Q: What surface of the target does this antibody cover?

A: The target is a DNA polymerase beta-like N-terminal domain-containing protein from a Dehalococcoidia bacterium. The antibody Fv covers its N-terminus and first helix, plus two later helices and the loop joining them. All structures and outcomes here are computed, with nothing measured in a laboratory.

Q: Here is the target: MVSNKEIAELFDSMASLLEIKGDSIFKIRAYRRAARIIEQLPTPLEQAIKDGVNLMSIPGIGKAISNKIEEMVSTGKVATYERLKGELSPRNL

And the starting antibody: VH: QVQLQQPGAELVKPGASVKMSCKASGYTFTRNRMTWVKQRPGQGLEWIGDIYPKDGDTNYNEKFKSKATLTVDTSSSTAYMQLRSLTSEDSAVYYCARSSSKGFSSGGAMAYWGQGTSVTVSS VL: DIVLTQSPVSLAVSLGQRATISCRASESVRWLMYDALYWYQQKPGQAPKLLIYRASNLASGIPARFSGSGSRTDFTLTIHPVEADDVATYYCQQNGRLPYTFGGGTKLEIK

The two are predicted to dock like this:
């Protein structure tokens, strides 16, 4: 089962990659905020998803963040993160 | 029980296109990415790309981006791969595969495989 | 692209002995906090079968005589003791960075 710490680290990693790329400060802030909120949650998000909880009911978790959490839990990867990593290869920098 | 059914063989002419199917059963089709893998006779495995049936999002290996098109039909729980402008280099077995039901815990490991479609491009 | 180099290309091992297969990655295959390296077995005429996920975890239904080890760029699949059913080609695969890639394969035979 994926931990909330692991989910938070995904969003922190995405924010860090966006900083390197010089992308939107709004995206960077949204991912950092999501990471902090997720770390503080008392209940594992994977369990909440199994229980049918709407993740958007969590303050600070919008549709985009919720979709990425669900993708990570169900598929094991997050396409946005995969593509960000590819964009920042040494050859592309 | 998760099953991925593929047609066994396709014989096609150079320059033509072929569209092959991967019919999924035993799970919620929209919950997992479907991966496509190429294997030429006597050779290794190559990752072609994948598609997420939930929203149709795709990733392609750049090597195959001009060759393959991945699509899904969620009403029939079927993934498709179309190969175009066929040459002898496209003669291979093509597999569809899906990640483990463990999701993140497996890291997206490909636990379920179709039996492959053998494509022969005759000159 | 991350190149996975397997060695040896083939090996022959007596029943009951140890087979060791190496997979070396041209770059780290880390995905967040784990090594995104996988091992598959393929017998002639069959689809690949998952053996090991995330470098060292045994897949469901796979005998404990299979094991994986290593980290970042250097990985090993070990089969001990080797049985007749293990005649196959073995592939490593990474999904730590797009595009995902496979090793060239290692053919195992019984002496």
């Amino acid at each position: 089962m994926v931990s909330n710490k692991e989910i938070a680290e995904l969003f922190d990693s995405m924010a860090s990659l966006l900083e390197i790329k010089g992308d939107s400060i709004f995206k960077i802030r949204a991912y950092r905020r999501a990471a902090r909120i997720i770390e503080q949650l008392p209940t594992p998000l994977e369990q909440a998803i199994k229980d049918g909880v709407n993740l958007m009911s969590i303050p600070g978790i919008g549709k985009a963040i919720s979709n990425k959490i669900e993708e990570m839990v169900s598929t094991g990867k997050v396409a946005t993160y995969e593509r960000l990593k590819g964009e920042l290869s040494p050859r592309n920098l | 029980q998760v099953q991925l059914q593929q047609p066994g063989a396709e014989l096609v002419k150079p320059g033509a296109s072929v569209k092959m199917s991967c019919k999924a059963s035993g799970y919620t089709f929209t919950r997992n990415r479907m991966t496509w893998v190429k294997q030429r006779p006597g050779q290794g495995l190559e990752w072609i790309g994948d598609i997420y049936p939930k929203d149709g999002d795709t990733n392609y290996n750049e090597k195959f981006k001009s060759k393959a098109t991945l699509t899904v039909d969620t009403s029939s729980s079927t993934a498709y791969m179309q190969l175009r402008s066929l040459t002898s280099e496209d003669s291979a077995v093509y597999y569809c595969a899906r990640s483990s039901s463990k999701g993140f815990s497996s890291g997206g490991a490909m636990a379920y495989w179709g039996q492959g479609t053998s494509v022969t491009v005759s000159s | 692209d991350i190149v996975l180099t397997q060695s040896p290309v083939s090996l022959a091992v007596s029943l009951g002995q140890r087979a060791t297969i190496s997979c070396r990655a041209s770059e780290s295959v880390r995905w967040l906090m784990y090594d995104a390296l996988y091992w598959y077995q393929q017998k002639p005429g069959q689809a690949p079968k998952l053996l090991i996920y995330r470098a060292s975890n045994l897949a469901s239904g796979i005998p404990a005589r299979f094991s994986g080890s290593g980290s970042r760029t250097d990985f090993t699949l070990t089969i001990h003791p080797v049985e007749a059913d293990d005649v196959a080609t073995y592939y490593c695969q990474q999904n730590g960075r797009l595009p995902y890639t496979f090793g060239g394969g290692t053919k195992l035979e019984i002496k």

How are residues identified?

A: Numbering is sequential along each chain, with no antibody scheme. Antibody residues are marked heavy or light; all others are the target's. Each design is built on the best so far, the reference, and compared with it.

Q: What do heavy R33S and light R30K do?

A: Computed binding goes up, and this becomes the reference. Heavy Arg33 forms a salt bridge with Glu71; serine gives that up and rests against Thr75. Heavy Asp57 and heavy Asn59 now reach Ala79, although heavy Asp55 sits near the similarly charged Glu71 and the light chain loses some packing. Light Lys30 keeps the backbone hydrogen bond to Lys85. The small serine may let the heavy chain settle closer, but neither mutation is tested alone.

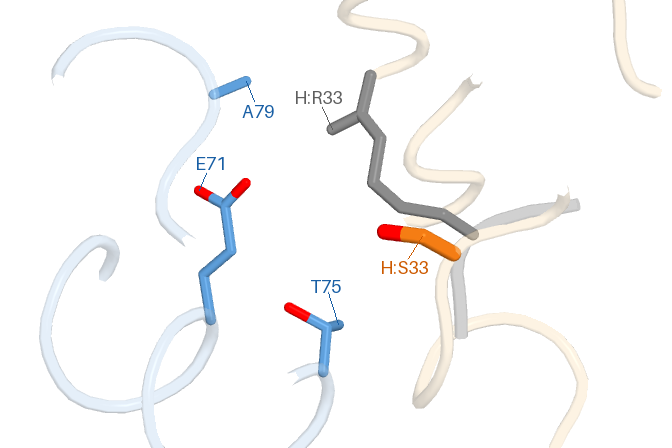
Heavy R33S beside Glu71, Thr75 and Ala79, with the old side chain gray, the new one orange and target residues blue. Dashes in these pictures mark polar contacts in a single prediction; the text goes by what most predictions agree on, which may be fewer bonds.

Q: What about heavy N59G with heavy S105E?

A: That design scores far below the reference. Heavy Asn59 hydrogen-bonds to Arg83 and the Ala79 backbone, and glycine has no side chain to do either. Neighboring packing against both residues also disappears. Heavy position 105 only grazes Met1 before and after, so the missing asparagine is the more visible explanation.

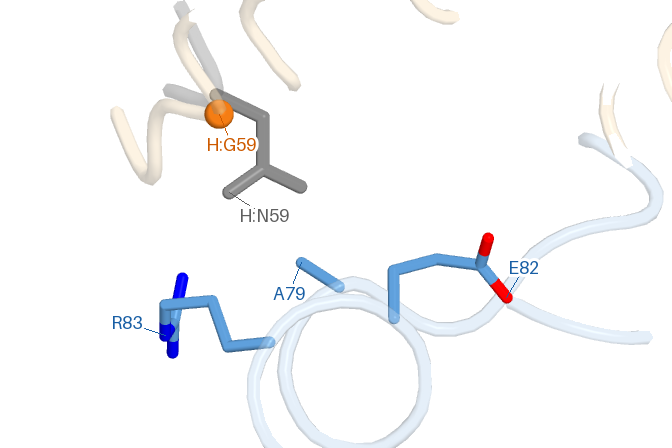
Heavy N59G with target Ala79, Glu82 and Arg83.

Q: And heavy T58R with heavy G108S?

A: The pair is predicted to weaken binding greatly. Heavy position 58 keeps its backbone hydrogen bond to Arg83. Heavy Gly108 skims the target's loop, whereas serine bonds to the Thr75 backbone and presses against Gly76 and Lys77. Meanwhile heavy Ser33 loses Thr75 and heavy Asn59 loses Ala79, suggesting that the new contacts displace better ones.

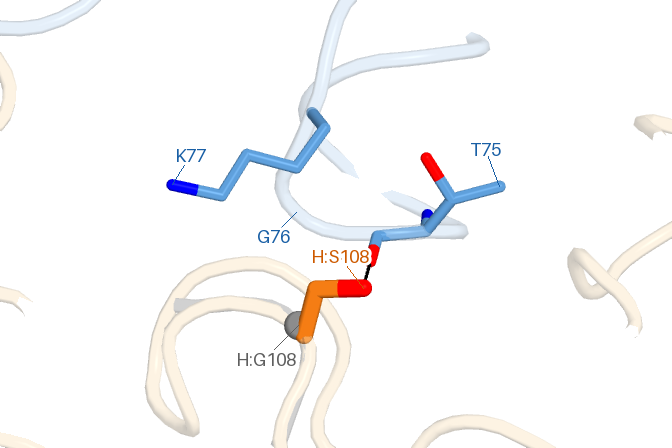
Heavy G108S with target Thr75, Gly76 and Lys77.

Q: How do heavy S33L and heavy A111G fare?

A: Computed binding goes down sharply. Leucine lies against Thr75 as serine does, but heavy Arg31 loses its bond to Ser74 and heavy Asp57 leaves Ala79. Heavy position 111 has no stable target contact either way. Leucine's bulk or glycine's flexibility could be responsible.

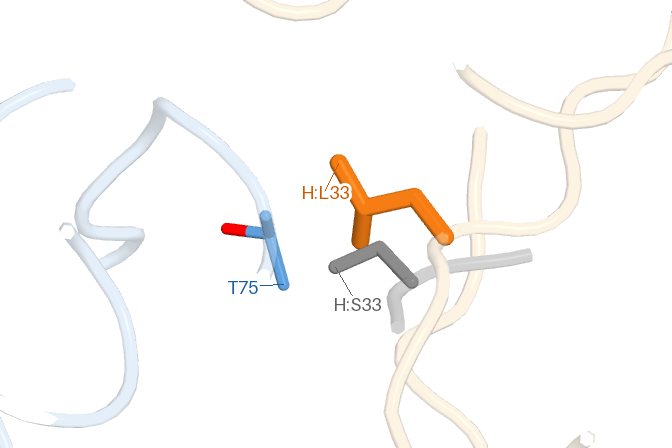
Heavy S33L with target Thr75.

Q: What happens with heavy R31H and light A36Y?

A: They are computed to be strongly unfavorable, and the antibody can no longer be placed reliably. In the reference, heavy Arg31 bonds through its backbone to Ser74, and light Ala36 just brushes Lys77. Tyrosine might not fit there, though no dependable structure shows this.

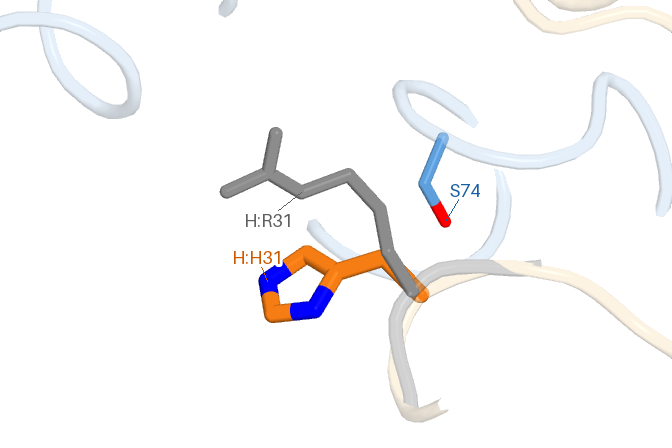
Heavy R31H with target Ser74.

Q: What about light L98I and light Y100T?

A: This design scores far below the reference, with an uncertain binding orientation. Light Leu98 ordinarily lies against Glu82 and Arg83, while light Tyr100 hydrogen-bonds to Glu82. Threonine is probably too short to reach, and isoleucine's different branching may disturb the packing.

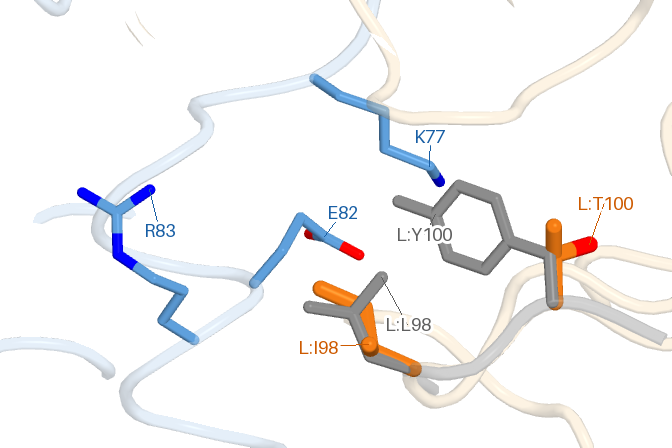
Light L98I and light Y100T with target Lys77, Glu82 and Arg83.

Q: And heavy T58A with light M33S?

A: Together they are predicted to boost binding, and both carry forward into the new reference. Alanine preserves the bond to Arg83, which needs only the antibody's backbone. Light Met33 leans on Glu9, while serine scarcely meets Glu6 or Glu9. Light Trp31 gains packing against Leu10 and Met72, so trimming its neighbor may help the ring settle onto these hydrophobic residues. Either mutation could supply the gain.

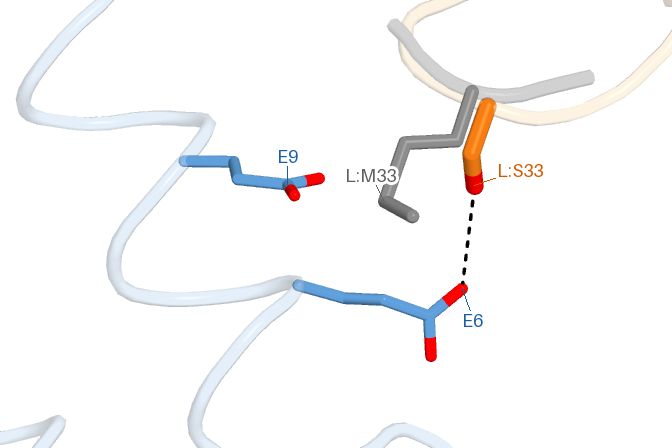
Light M33S with target Glu6 and Glu9.

Q: What do heavy R31K and heavy S105K do?

A: Computed binding goes down. Heavy Lys31 retains the backbone bond to Ser74. In this reference, however, heavy Ser105 hydrogen-bonds to the Met1 backbone, and lysine loses that bond. Light Trp31 also lets go of Leu10. A short hydroxyl side chain may suit the target's N-terminus better than a long, charged one.

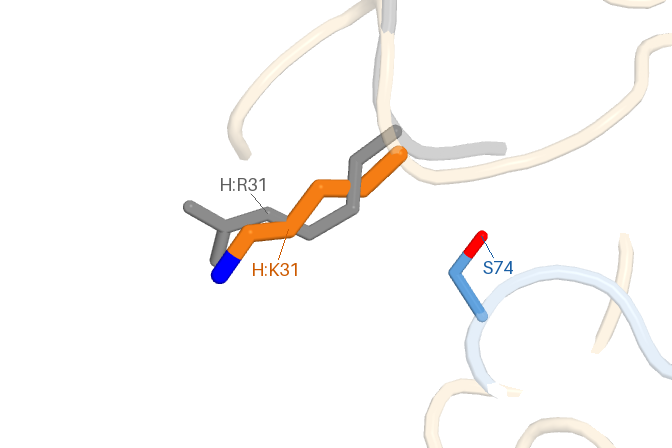
Heavy R31K with target Ser74.

Q: How do heavy P53T and heavy G56A fare?

A: Predicted binding is about the same, and the reference stays. Neither position has a lasting target contact before or after, which may explain the tolerance.

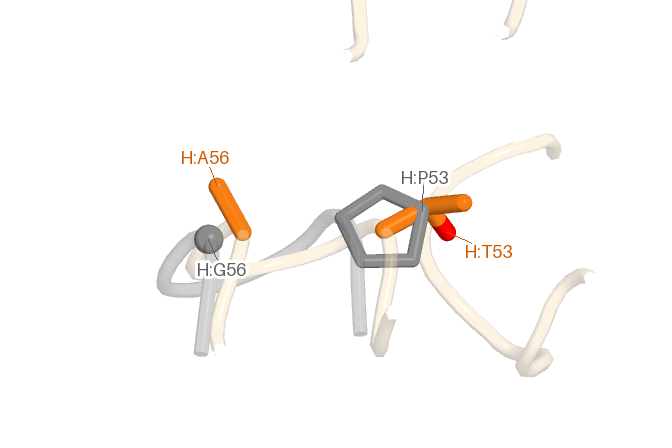
Heavy P53T and heavy G56A, with no target residue near enough to draw.

Q: What about heavy G107H with light L98Y?

A: They are predicted to diminish binding greatly, leaving no trustworthy model of the complex. Heavy Gly107 sits at the edge of Gly76 and Lys77, and light Leu98 fits against Glu82 and Arg83. A ring at either position could plausibly crowd the interface.

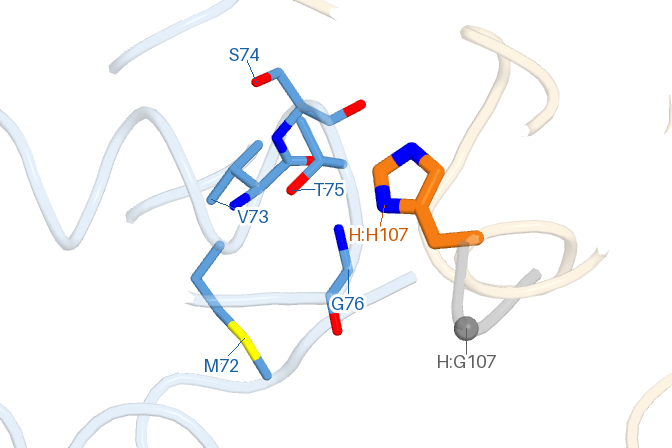
Heavy G107H with target Met72 through Gly76.

Q: And heavy R31H with heavy F104R?

A: Computed binding goes down steeply, and the antibody's placement is again doubtful. Heavy Phe104 nestles among Val2, Glu6 and Met72 and shares a backbone hydrogen bond with Val73. Arginine seems poorly suited to that largely nonpolar patch. Still, histidine at heavy position 31, the Ser74 contact, also appears in an earlier poor design and may contribute.

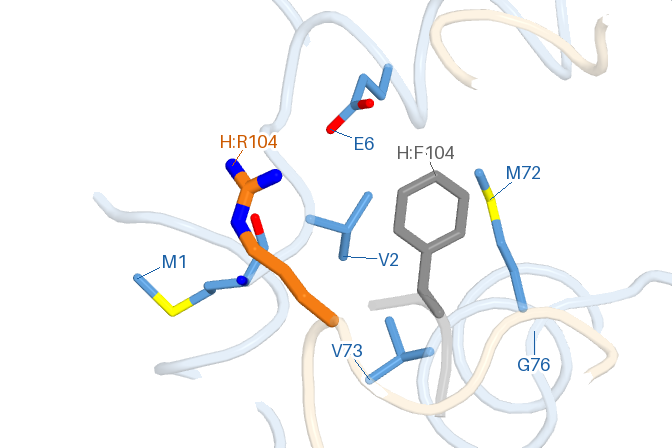
Heavy F104R with target Val2, Glu6, Met72 and Val73.

Q: What happens with heavy S99W and heavy G107S?

A: The design scores below the reference. Both original residues hardly reach the target. Tryptophan now covers Thr75 and Lys77, and the new serine bonds to the Gly76 backbone. In exchange, heavy Ser33 loses Thr75, heavy Asn59 loses Ala79 and heavy Phe104 loses Glu6. Adding bulk against this loop again appears to unseat other contacts.

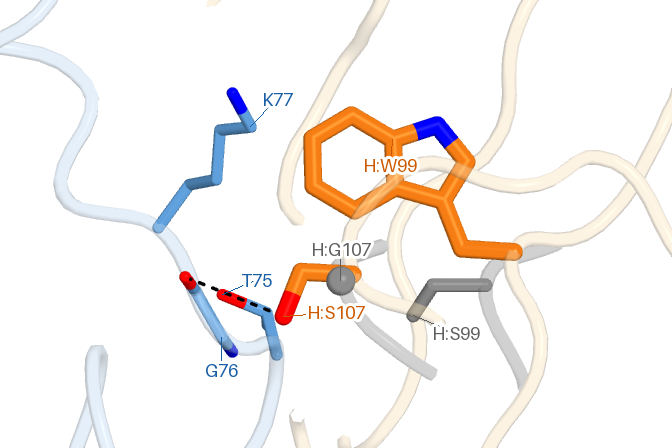
Heavy S99W and heavy G107S with target Thr75, Gly76 and Lys77.

Q: What do heavy S100G and heavy S105D do?

A: They are computed to be highly unfavorable. Glycine gives up a faint contact with Ser74, and aspartate loses the bond to the Met1 backbone, perhaps because its carboxylate cannot donate a hydrogen bond. Heavy Ser33 and heavy Asn59 also part from Thr75 and Ala79, respectively.

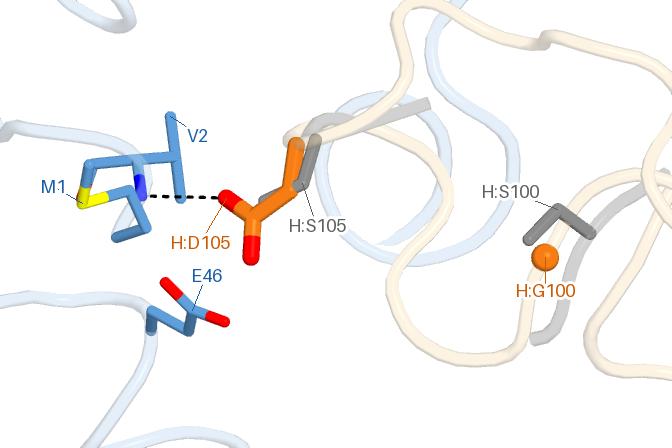
Heavy S100G and heavy S105D with target Met1, Val2 and Glu46.

Q: And heavy S33K with heavy S105D?

A: This pair is predicted to weaken binding severely. The antibody shifts on the target, and neither new residue holds a contact, so the serines' links to Thr75 and Met1 vanish. Heavy Asn59 loses its Ala79 bond and Arg83 packing. Lysine does not recover the starting arginine's salt bridge with Glu71.

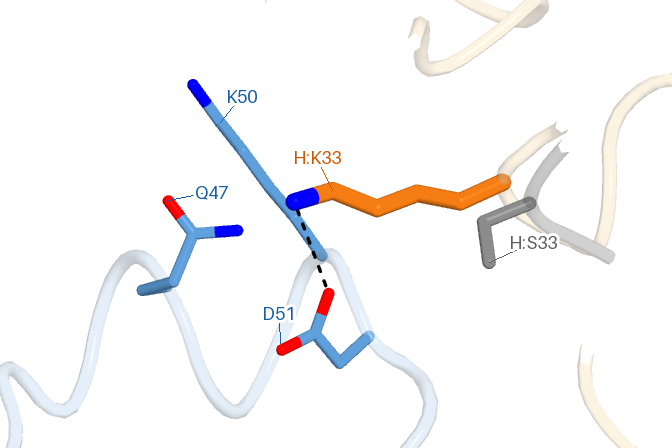
Heavy S33K with target Gln47, Lys50 and Asp51.

Q: How do heavy Y52H and light Y100L fare?

A: They score far below the reference, with no dependable docking arrangement. Heavy Tyr52 spreads its ring across Glu71 and Thr75, which the smaller histidine may cover less well. Leucine lacks the hydroxyl that light Tyr100 offers Glu82. The two effects cannot be separated.

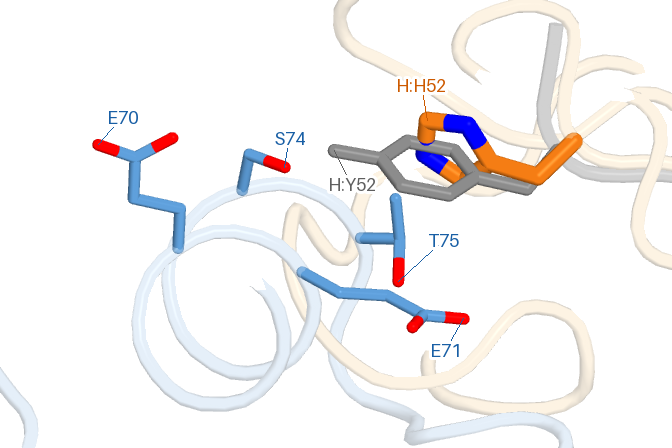
Heavy Y52H with target Glu70, Glu71, Ser74 and Thr75.

Q: Which design scores best overall?

A: The one combining heavy R33S, heavy T58A, light R30K and light M33S. Together these are predicted to strengthen binding over the start, with a confidently modelled interface.

Its sequence is: VH: QVQLQQPGAELVKPGASVKMSCKASGYTFTRNSMTWVKQRPGQGLEWIGDIYPKDGDANYNEKFKSKATLTVDTSSSTAYMQLRSLTSEDSAVYYCARSSSKGFSSGGAMAYWGQGTSVTVSS VL: DIVLTQSPVSLAVSLGQRATISCRASESVKWLSYDALYWYQQKPGQAPKLLIYRASNLASGIPARFSGSGSRTDFTLTIHPVEADDVATYYCQQNGRLPYTFGGGTKLEIK

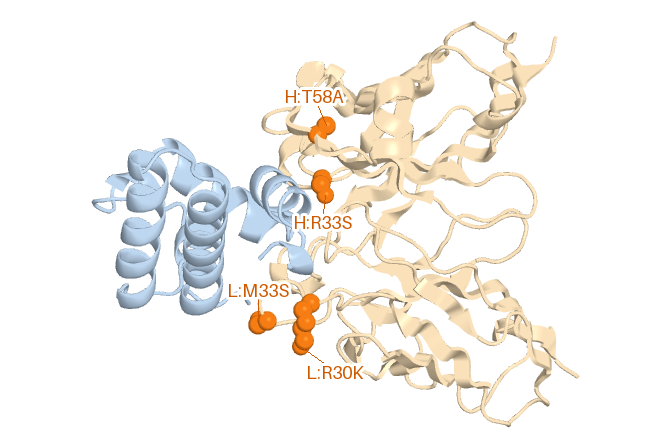
The final complex, with the target pale blue, the antibody pale orange and side chains that differ from the start as orange spheres.

Q: What does this target want from a binder?

A: Because mutations come in pairs, single-position preferences are inferences. The predictions favor aromatic packing: heavy Phe104 against Val2 and Met72, heavy Tyr52 over Glu71 and Thr75, and light Trp31, never varied, against Leu10, Met72 and Tyr81. They also favor neutral hydrogen-bonding side chains: heavy Asn59 for Ala79 and Arg83, heavy Ser105 for Met1, and light Tyr100 for Glu82, with light Leu98 packed alongside. Salt bridges from heavy Lys54 to Glu70 and heavy Asp57 to Arg83 persist, though untested.

Small residues appear to suit heavy positions 33 and 58 and light position 33. The predictions disfavor charge at heavy positions 104 and 105, and added bulk facing the target's Thr75 to Lys77 stretch, where heavy Gly107 and heavy Gly108 seem to leave the room the rest of the interface needs.